# Nanobody design against holo-[acyl-carrier-protein] synthase

The target was holo-[acyl-carrier-protein] synthase from Anaerolineae, an enzyme that attaches a phosphopantetheine arm to acyl carrier protein.

Target sequence: MVLGVGIDIVEIKEIADSIQNEAFLRRVFTHAELKAVERYRNKAEHLAGKFAAKEAFMKAIGAGIQQEVWFTQIEVLSDESGKPHIHASGEAEKRMKETNAAQIHVSISHAGDVAVAVVILDR

The site combined helices with loops. The helices carried nonpolar residues (Ile15, Phe24, Val28, Phe51, Met58, Phe71) alongside charged ones (Glu14, Arg27, Glu55, Lys59), while the loops supplied Asn21 and the stretch from Ala63 to Trp70.

The binder was a 117-residue nanobody, numbered sequentially along its chain rather than by an antibody scheme.

Starting sequence: QVQLVESGGGLVQAGDSLRLSCAASGRTFSLISMGWFRQAPGKERERVASIYFYDKSTDYADSVKGRFTISRDNAKRTLYLQMNTLKPEDTAVYYCAAIDVFDKEYWGQGTQVTVSS

In silico complex, binder last:
Amino acid sequence: MVLGVGIDIVEIKEIADSIQNEAFLRRVFTHAELKAVERYRNKAEHLAGKFAAKEAFMKAIGAGIQQEVWFTQIEVLSDESGKPHIHASGEAEKRMKETNAAQIHVSISHAGDVAVAVVILDR
Amino acid sequence: QVQLVESGGGLVQAGDSLRLSCAASGRTFSLISMGWFRQAPGKERERVASIYFYDKSTDYADSVKGRFTISRDNAKRTLYLQMNTLKPEDTAVYYCAAIDVFDKEYWGQGTQVTVSS
Repeated sequence: MVLGVGIDIVEIKEIADSIQNEAFLRRVFTHAELKAVERYRNKAEHLAGKFAAKEAFMKAIGAGIQQEVWFTQIEVLSDESGKPHIHASGEAEKRMKETNAAQIHVSISHAGDVAVAVVILDR
Repeated sequence: QVQLVESGGGLVQAGDSLRLSCAASGRTFSLISMGWFRQAPGKERERVASIYFYDKSTDYADSVKGRFTISRDNAKRTLYLQMNTLKPEDTAVYYCAAIDVFDKEYWGQGTQVTVSS
């Protein structure tokens, strides 16, 4: 049973302009996420996908301007096949459990200047 | 993109209270801080109060400590400034401002507060 859906679209340039700022990187991405993109030439594209997934997750749980759910609590990593997965911790995990969601589905796509992500919370 | 719209300004007498509101719309869950600034005629814009979301701290200008309180209602996407014991020197245009996770600044149009003696 679908318990929540979120979609987000992010301009890759916005991420590219921001990844030069160490404070931005620490606010938004976990160490594992930053390490995972080291192998790519276009780091901004991959980080934009992760950012879009985090925002899609926040929309799926119904977040307002509440900042108790932080970006680093929503970790987006890919398995060996390249399929993205979300691991929620802290307040993000608590909010997900309050919706009775058991699974988080995420899909990420890039086209031209944008990254898009969809998140589905499922029983 | 974030849009900010202030309301609640007006003409009041010294000693009165007034509450300003700032309605936020757009990508509001990416905001890392919000605040109130004011500018009196012929003066530089000055910070009045700020709220920082990461560490949940608040900060106030010395001239308003104990009289003004910044607060928020996250569900309504609204920032407030409760202004008590108003003085003529509090007369200014009050602006809502926000900073997002990309360090981009957003400003409202401002609302006039006039405190008569």

Every structure and binding outcome here was computed, and none was measured.

## Phe29 to Leu

With Phe29 to Leu in CDR1, the binder was predicted to bind more tightly. Phenylalanine had packed against the target's Met58 and Lys59. Leucine kept those contacts and added Ala63 and Gly64, perhaps because a smaller, branched side chain settled more easily beside the loop. This candidate became the parent sequence.

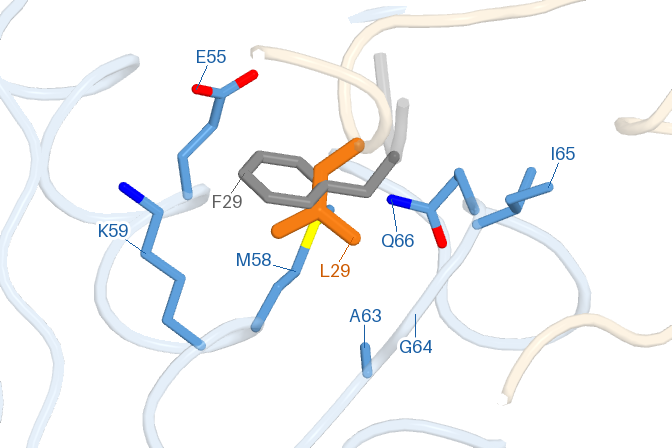
Phe29 to Leu, with the old side chain gray, the new one orange, and target residues including Met58, Lys59, Ala63 and Gly64 blue. Throughout, dashed lines are the polar contacts of just the one model drawn; the description keeps to bonds found in a majority of the models.

## Phe53 to Arg

Phe53 to Arg, in CDR2, appeared to improve predicted binding. The ring had rested on the target's Ile65 and Gln66. Arginine instead hydrogen-bonded to the backbone of Gln67 and Val69 and lay against Trp70. Exposed loop carbonyls probably suited a long hydrogen-bond donor better than a ring. The edit was carried forward.

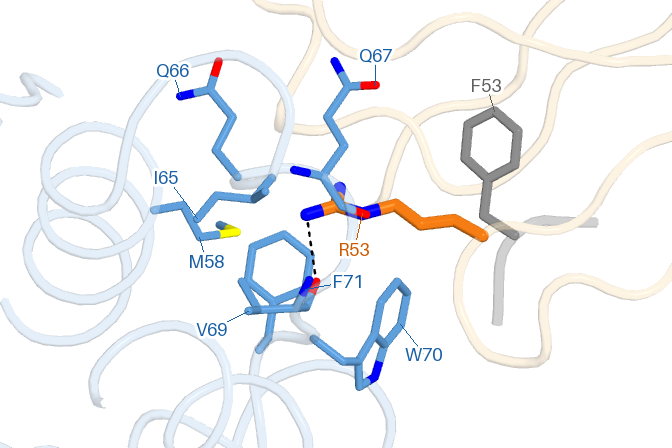
Phe53 to Arg beside the target's Ile65, Gln66, Gln67, Val69 and Trp70.

## Ile32 to Gln, Ser33 to Val, Tyr54 to Lys and Lys56 to Gly

Introduced together into the parent sequence, these edits produced a gain in predicted binding. In CDR1, Ile32 had packed on the target's Arg27 and Trp70, whereas glutamine both packed on and hydrogen-bonded to that arginine. Position 33 made no steady contact in either form. In CDR2, Lys54 leaned on the target's Trp70 as tyrosine had, and Gly56 gave up a salt bridge to Glu68.

Elsewhere, the binder's Met34 and Arg72 picked up contacts with the target's Ile65, while Arg53 lost its bond to Gln67. No single edit could be credited, and all four entered the parent sequence.

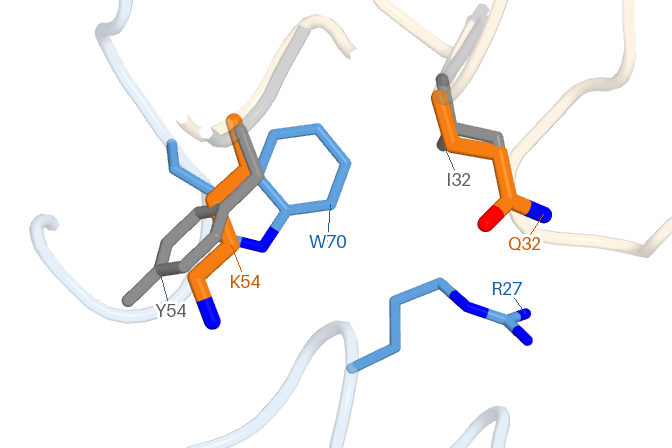
Ile32 to Gln and Tyr54 to Lys with the target's Arg27 and Trp70.

## Leu29 to Phe, Gln32 to Leu, Arg53 to Phe and Asp55 to Ser

The candidate bearing these edits was predicted to stick far worse than the parent sequence. Leu32 packed on the target's Arg27 and Trp70 but could not form glutamine's hydrogen bond. Phe53 traded arginine's hold on Val69 and Trp70 for contacts with Ile65 and Gln67. Phe29 still packed on Met58 and Lys59, and Ser55 made no steady contact. Undoing two earlier gains plausibly contributed, and the set was dropped.

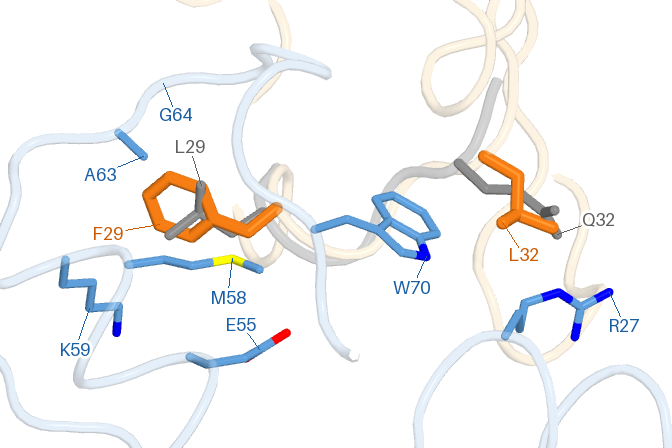
Leu29 to Phe and Gln32 to Leu near the target's Arg27, Met58, Lys59 and Trp70.

## Asp55 to Glu

Under Asp55 to Glu, predicted affinity moved downward. Both CDR2 side chains only grazed the target's Glu68. The longer acid may have brought like charges closer, but the contacts did not explain the loss. Asp55 stayed.

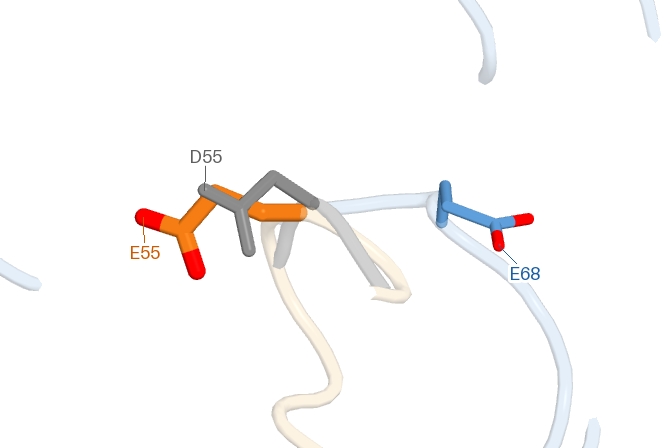
Asp55 to Glu beside the target's Glu68.

## Leu29 to Glu

With Leu29 to Glu, the binder was expected to bind about as tightly as the parent sequence. Glutamate lost the contact with the target's Gly64 but still packed on Met58 and Lys59, presumably through its methylene groups. A charge was thus tolerated here, though leucine was retained.

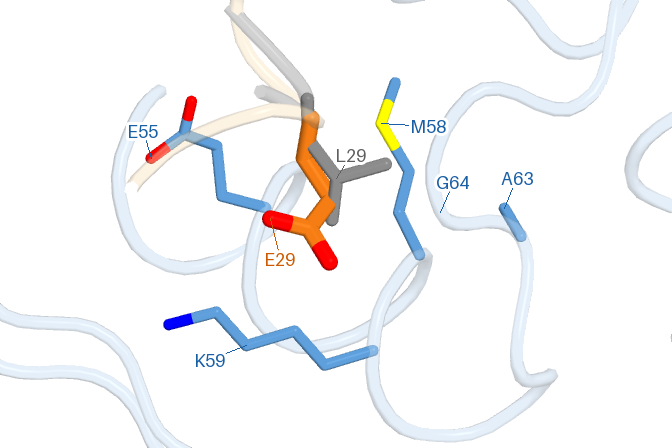
Leu29 to Glu with the target's Met58, Lys59 and Gly64.

## Ser30 to Arg

Ser30 to Arg, in CDR1, appeared to have little effect on predicted binding. Serine had brushed the target's Glu55 and Phe71. Arginine formed salt bridges with Glu14 and Glu55 and packed on Phe51, but the binder's own Arg27 lost its bridge to Glu14. The two arginines may have competed for the same acids. The edit was not kept.

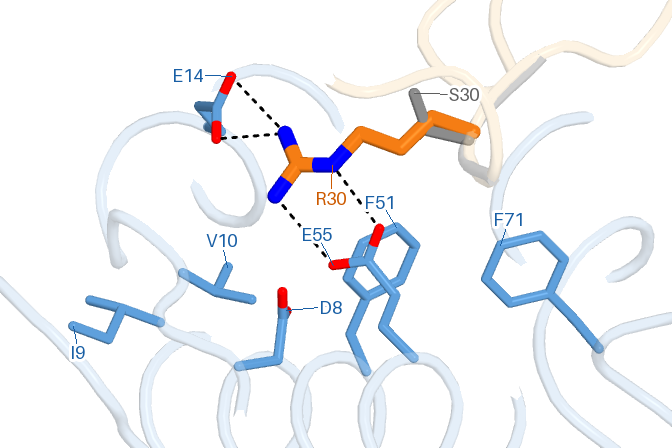
Ser30 to Arg with the target's Glu14, Phe51, Glu55 and Phe71.

## Gln32 to Tyr

Introduced into the parent sequence, Gln32 to Tyr produced a large loss in predicted binding. Glutamine had hydrogen-bonded to the target's Arg27, whereas the tyrosine candidate could not be placed reliably on the target. The ring may have been too bulky for the space by Arg27 and Trp70. The edit was rejected.

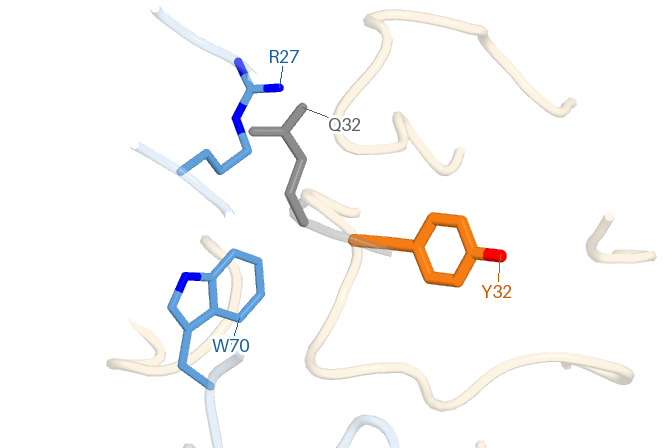
Gln32 to Tyr, laid onto the parent's pose, with the target's Arg27 and Trp70.

## Gly56 to Ser

The binder bearing Gly56 to Ser was predicted to stick about as well as the parent sequence. Serine turned a glancing contact with the target's Glu68 into a hydrogen bond, which may have been worth little more than the bonds to water it replaced. Glycine remained.

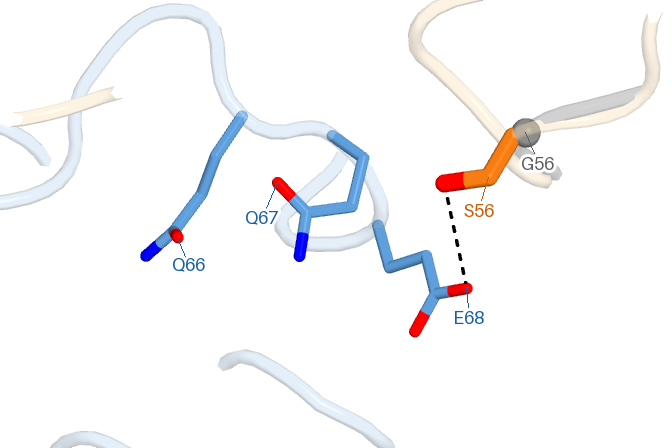
Gly56 to Ser beside the target's Gln66, Gln67 and Glu68.

## Leu29 to Asp

Under Leu29 to Asp, computed affinity fell. Where leucine had packed on the target's Met58 and Lys59, aspartate only skimmed them. Because glutamate had been tolerated, charge alone was an unlikely cause. More probably, aspartate had too little carbon chain to lie against this surface. Leucine stayed.

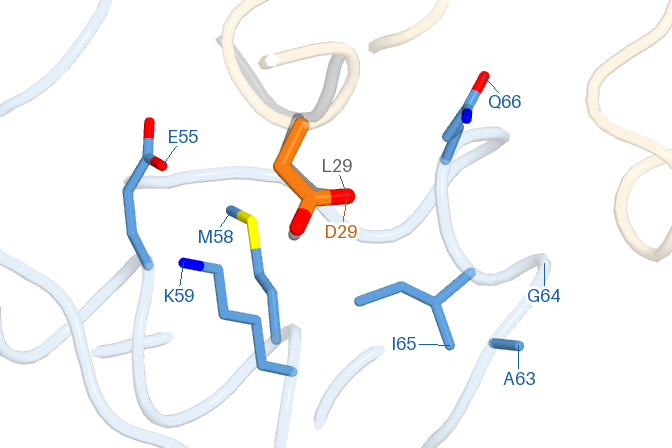
Leu29 to Asp near the target's Glu55, Met58, Lys59 and Ile65.

## Arg27 to Thr

With its CDR1 Arg27 changed to Thr, the binder was predicted to bind far more loosely. The arginine had formed salt bridges with the target's Glu14 and Glu55, and no dependable pose emerged without it. Threonine had neither the reach nor the charge to pair with those acids, which likely explained the loss. The edit was discarded.

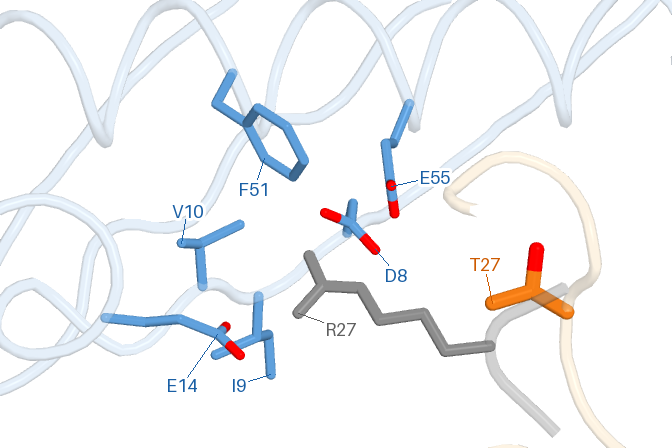
The binder's Arg27 to Thr, laid onto the parent's pose, with the target's Glu14 and Glu55.

## Val101 to Tyr

Val101 to Tyr, in CDR3, appeared to impair predicted binding severely. Valine had nestled among the target's Arg27, Val28, Phe51, Trp70 and Phe71, with its backbone hydrogen-bonded to that arginine. The candidate's placement was uncertain, but so enclosed a pocket probably had no room for tyrosine. Valine was retained.

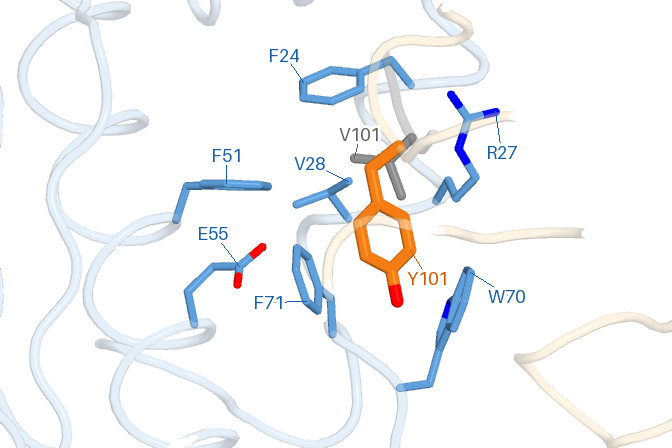
Val101 to Tyr among the target's Arg27, Val28, Phe51, Trp70 and Phe71.

## Arg27 to Pro

Introduced into the parent sequence, Arg27 to Pro produced a large loss in predicted binding. The salt bridges to the target's Glu14 and Glu55 vanished, and proline made no steady contact. The binder also shifted, separating its Gln32 from the target's Arg27 and its Val101 from Val28. As with threonine, this suggested that the binder's arginine anchored the pose, and the parent sequence kept it.

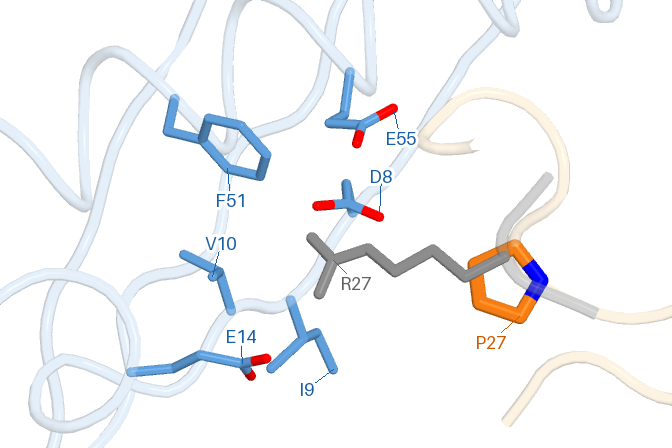
The binder's Arg27 to Pro near the target's Glu14, Phe51 and Glu55.

## Thr28 to Arg, Ser30 to Phe, Val101 to Ile and Asp103 to Glu

The candidate bearing these edits was expected to stick far worse than the parent sequence, and it had no reliable pose. In the parent, Thr28 had packed on the target's Ile65, Ser30 had sat near Glu55, Val101 had filled the nonpolar pocket, and Asp103 had bonded to Asn21 and the target's Arg27. Every replacement was larger, so crowding was plausible, but no one edit could be blamed. None was kept.

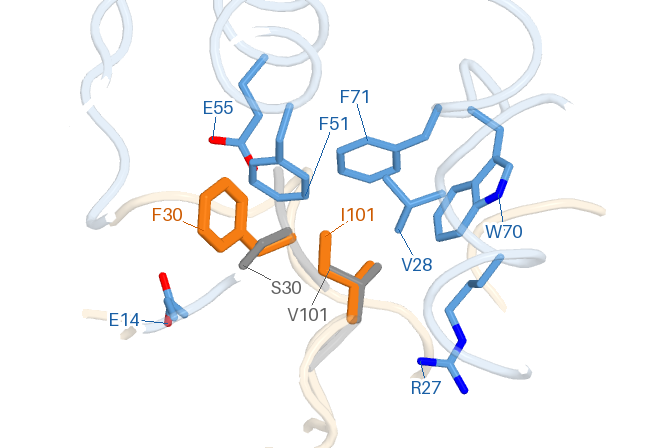
Val101 to Ile and Ser30 to Phe, laid onto the parent's pose, with the target's Val28, Phe51, Glu55 and Phe71.

## Leu29 to Phe, Arg53 to Leu, Asp55 to His and Gly56 to Arg

Under these edits, predicted affinity dropped sharply. Leu53 lost arginine's contacts with the target's Val69 and Trp70, and the binder's Val101 came away from Trp70 and the target's Arg27. Phe29 still packed on Met58 and Lys59, His55 grazed Trp70, and Arg56 gained a salt bridge to Glu68. That bridge evidently did not offset the other changes, whose separate effects were unknown. The set was dropped.

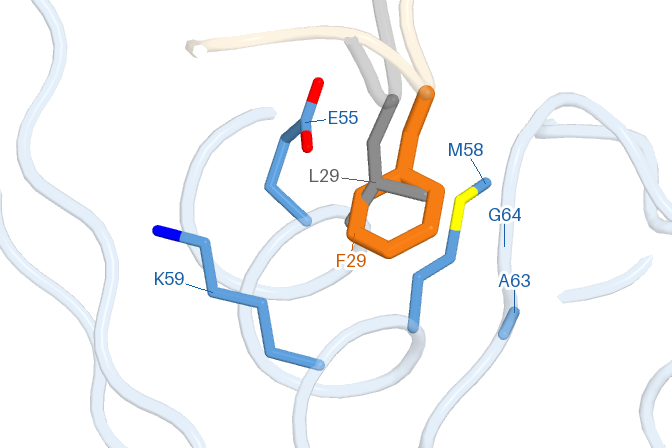
Leu29 to Phe beside the target's Met58, Lys59, Ala63 and Gly64.

## Arg27 to Tyr, Leu29 to Ser, Phe102 to Lys and Asp103 to Glu

With these edits, the binder was predicted to bind far more loosely, and it could not be positioned with confidence. The set removed the arginine that paired with the target's Glu14 and Glu55, shortened the side chain facing Met58, and lengthened the acid facing the target's Arg27. It also put a charge where CDR3's Phe102 had packed on Glu14, Ile15, Phe24 and Phe51. Any of these could have contributed, and none was adopted.

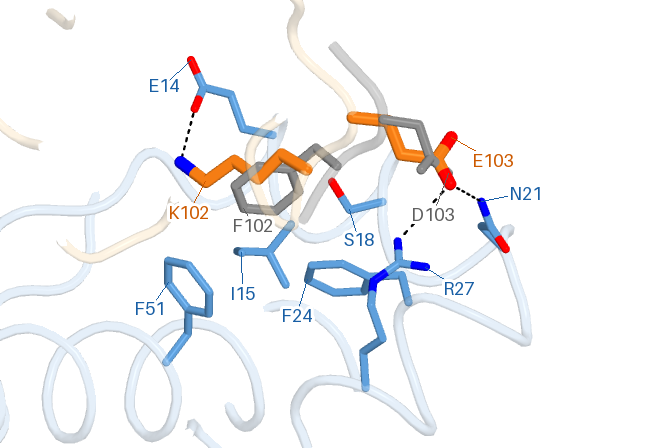
Phe102 to Lys and Asp103 to Glu with the target's Ile15, Asn21, Phe24, Arg27 and Phe51.

## Gln32 to Phe

Gln32 to Phe appeared to impair predicted binding greatly. Glutamine's hydrogen bond to the target's Arg27 was no longer possible, and no trustworthy pose emerged. Since isoleucine had been accommodated earlier and tyrosine had not, ring bulk seemed a likelier cause than lost polarity alone. Glutamine stayed.

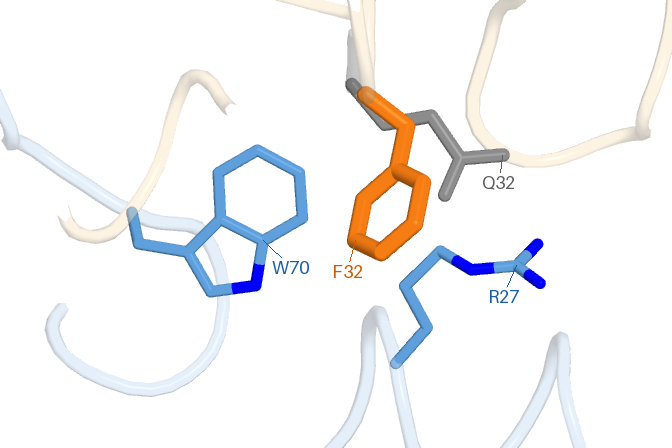
Gln32 to Phe, laid onto the parent's pose, with the target's Arg27 and Trp70.

## Arg27 to Leu, Thr28 to Arg, Gly56 to Thr and Phe102 to Val

Introduced into the parent sequence, these edits produced a large loss in predicted binding and left the pose uncertain. Leu27 could not form salt bridges with the target's Glu14 and Glu55, and Val102 offered less surface to Ile15, Phe24 and Phe51. Arg28 replaced a contact with Ile65, and Thr56 a marginal one with Glu68. Losing the binder's Arg27 might have sufficed, so the other edits could not be judged. The set was rejected.

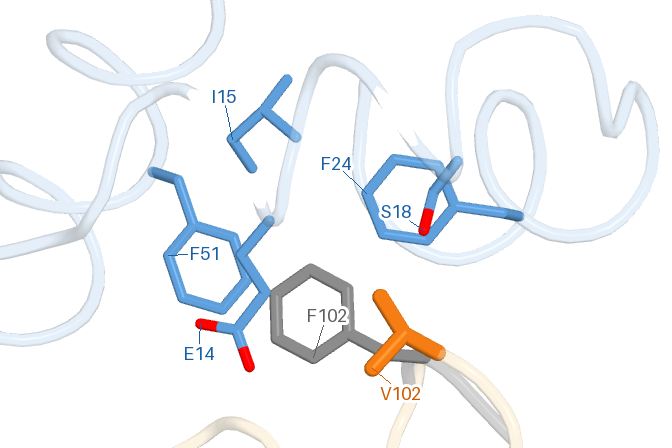
Phe102 to Val, laid onto the parent's pose, with the target's Ile15, Phe24 and Phe51.

## The resulting design

The best design carried Phe29 to Leu, Ile32 to Gln, Ser33 to Val, Phe53 to Arg, Tyr54 to Lys and Lys56 to Gly. It was predicted to bind far better than the starting nanobody, with a confidently modelled interface.

Final sequence: QVQLVESGGGLVQAGDSLRLSCAASGRTLSLQVMGWFRQAPGKERERVASIYRKDGSTDYADSVKGRFTISRDNAKRTLYLQMNTLKPEDTAVYYCAAIDVFDKEYWGQGTQVTVSS

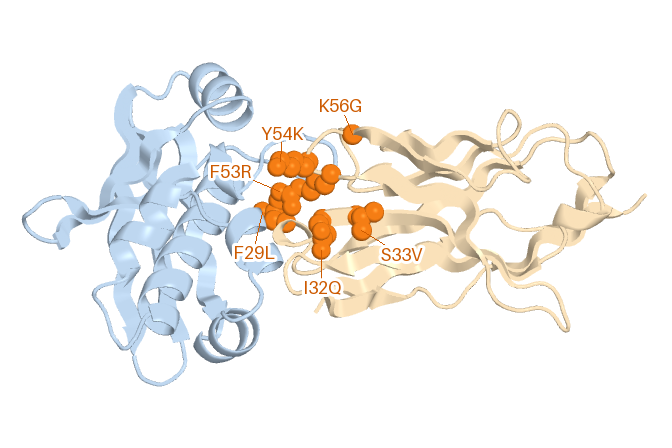
The whole final complex, with the target pale blue, the binder pale orange and the side chains that differ from the start as orange spheres.

## What this target wants from a binder

The predictions favored a long, positive side chain at binder position 27, paired with the target's Glu14 and Glu55, and a compact nonpolar one at 101, in the pocket lined by Val28, Phe51, Trp70 and Phe71. In CDR3, Phe102 also covered the target's Ile15 and Phe24, and Asp103 paired with its Arg27, although neither was edited alone.

At binder position 53, they favored arginine, which reached the target's loop backbone and Trp70. Position 29 did best with a flexible side chain long enough to pack on the target's Met58 and Lys59, such as leucine or glutamate. Glutamine at 32 fitted against the target's Arg27, though its own contribution was never isolated.

The predictions disfavored removing the binder's Arg27, placing aromatic rings at 32 or tyrosine at 101, and using aspartate at 29 or glutamate at 55. Extra polar contacts from Arg30 or Ser56 brought no predicted gain.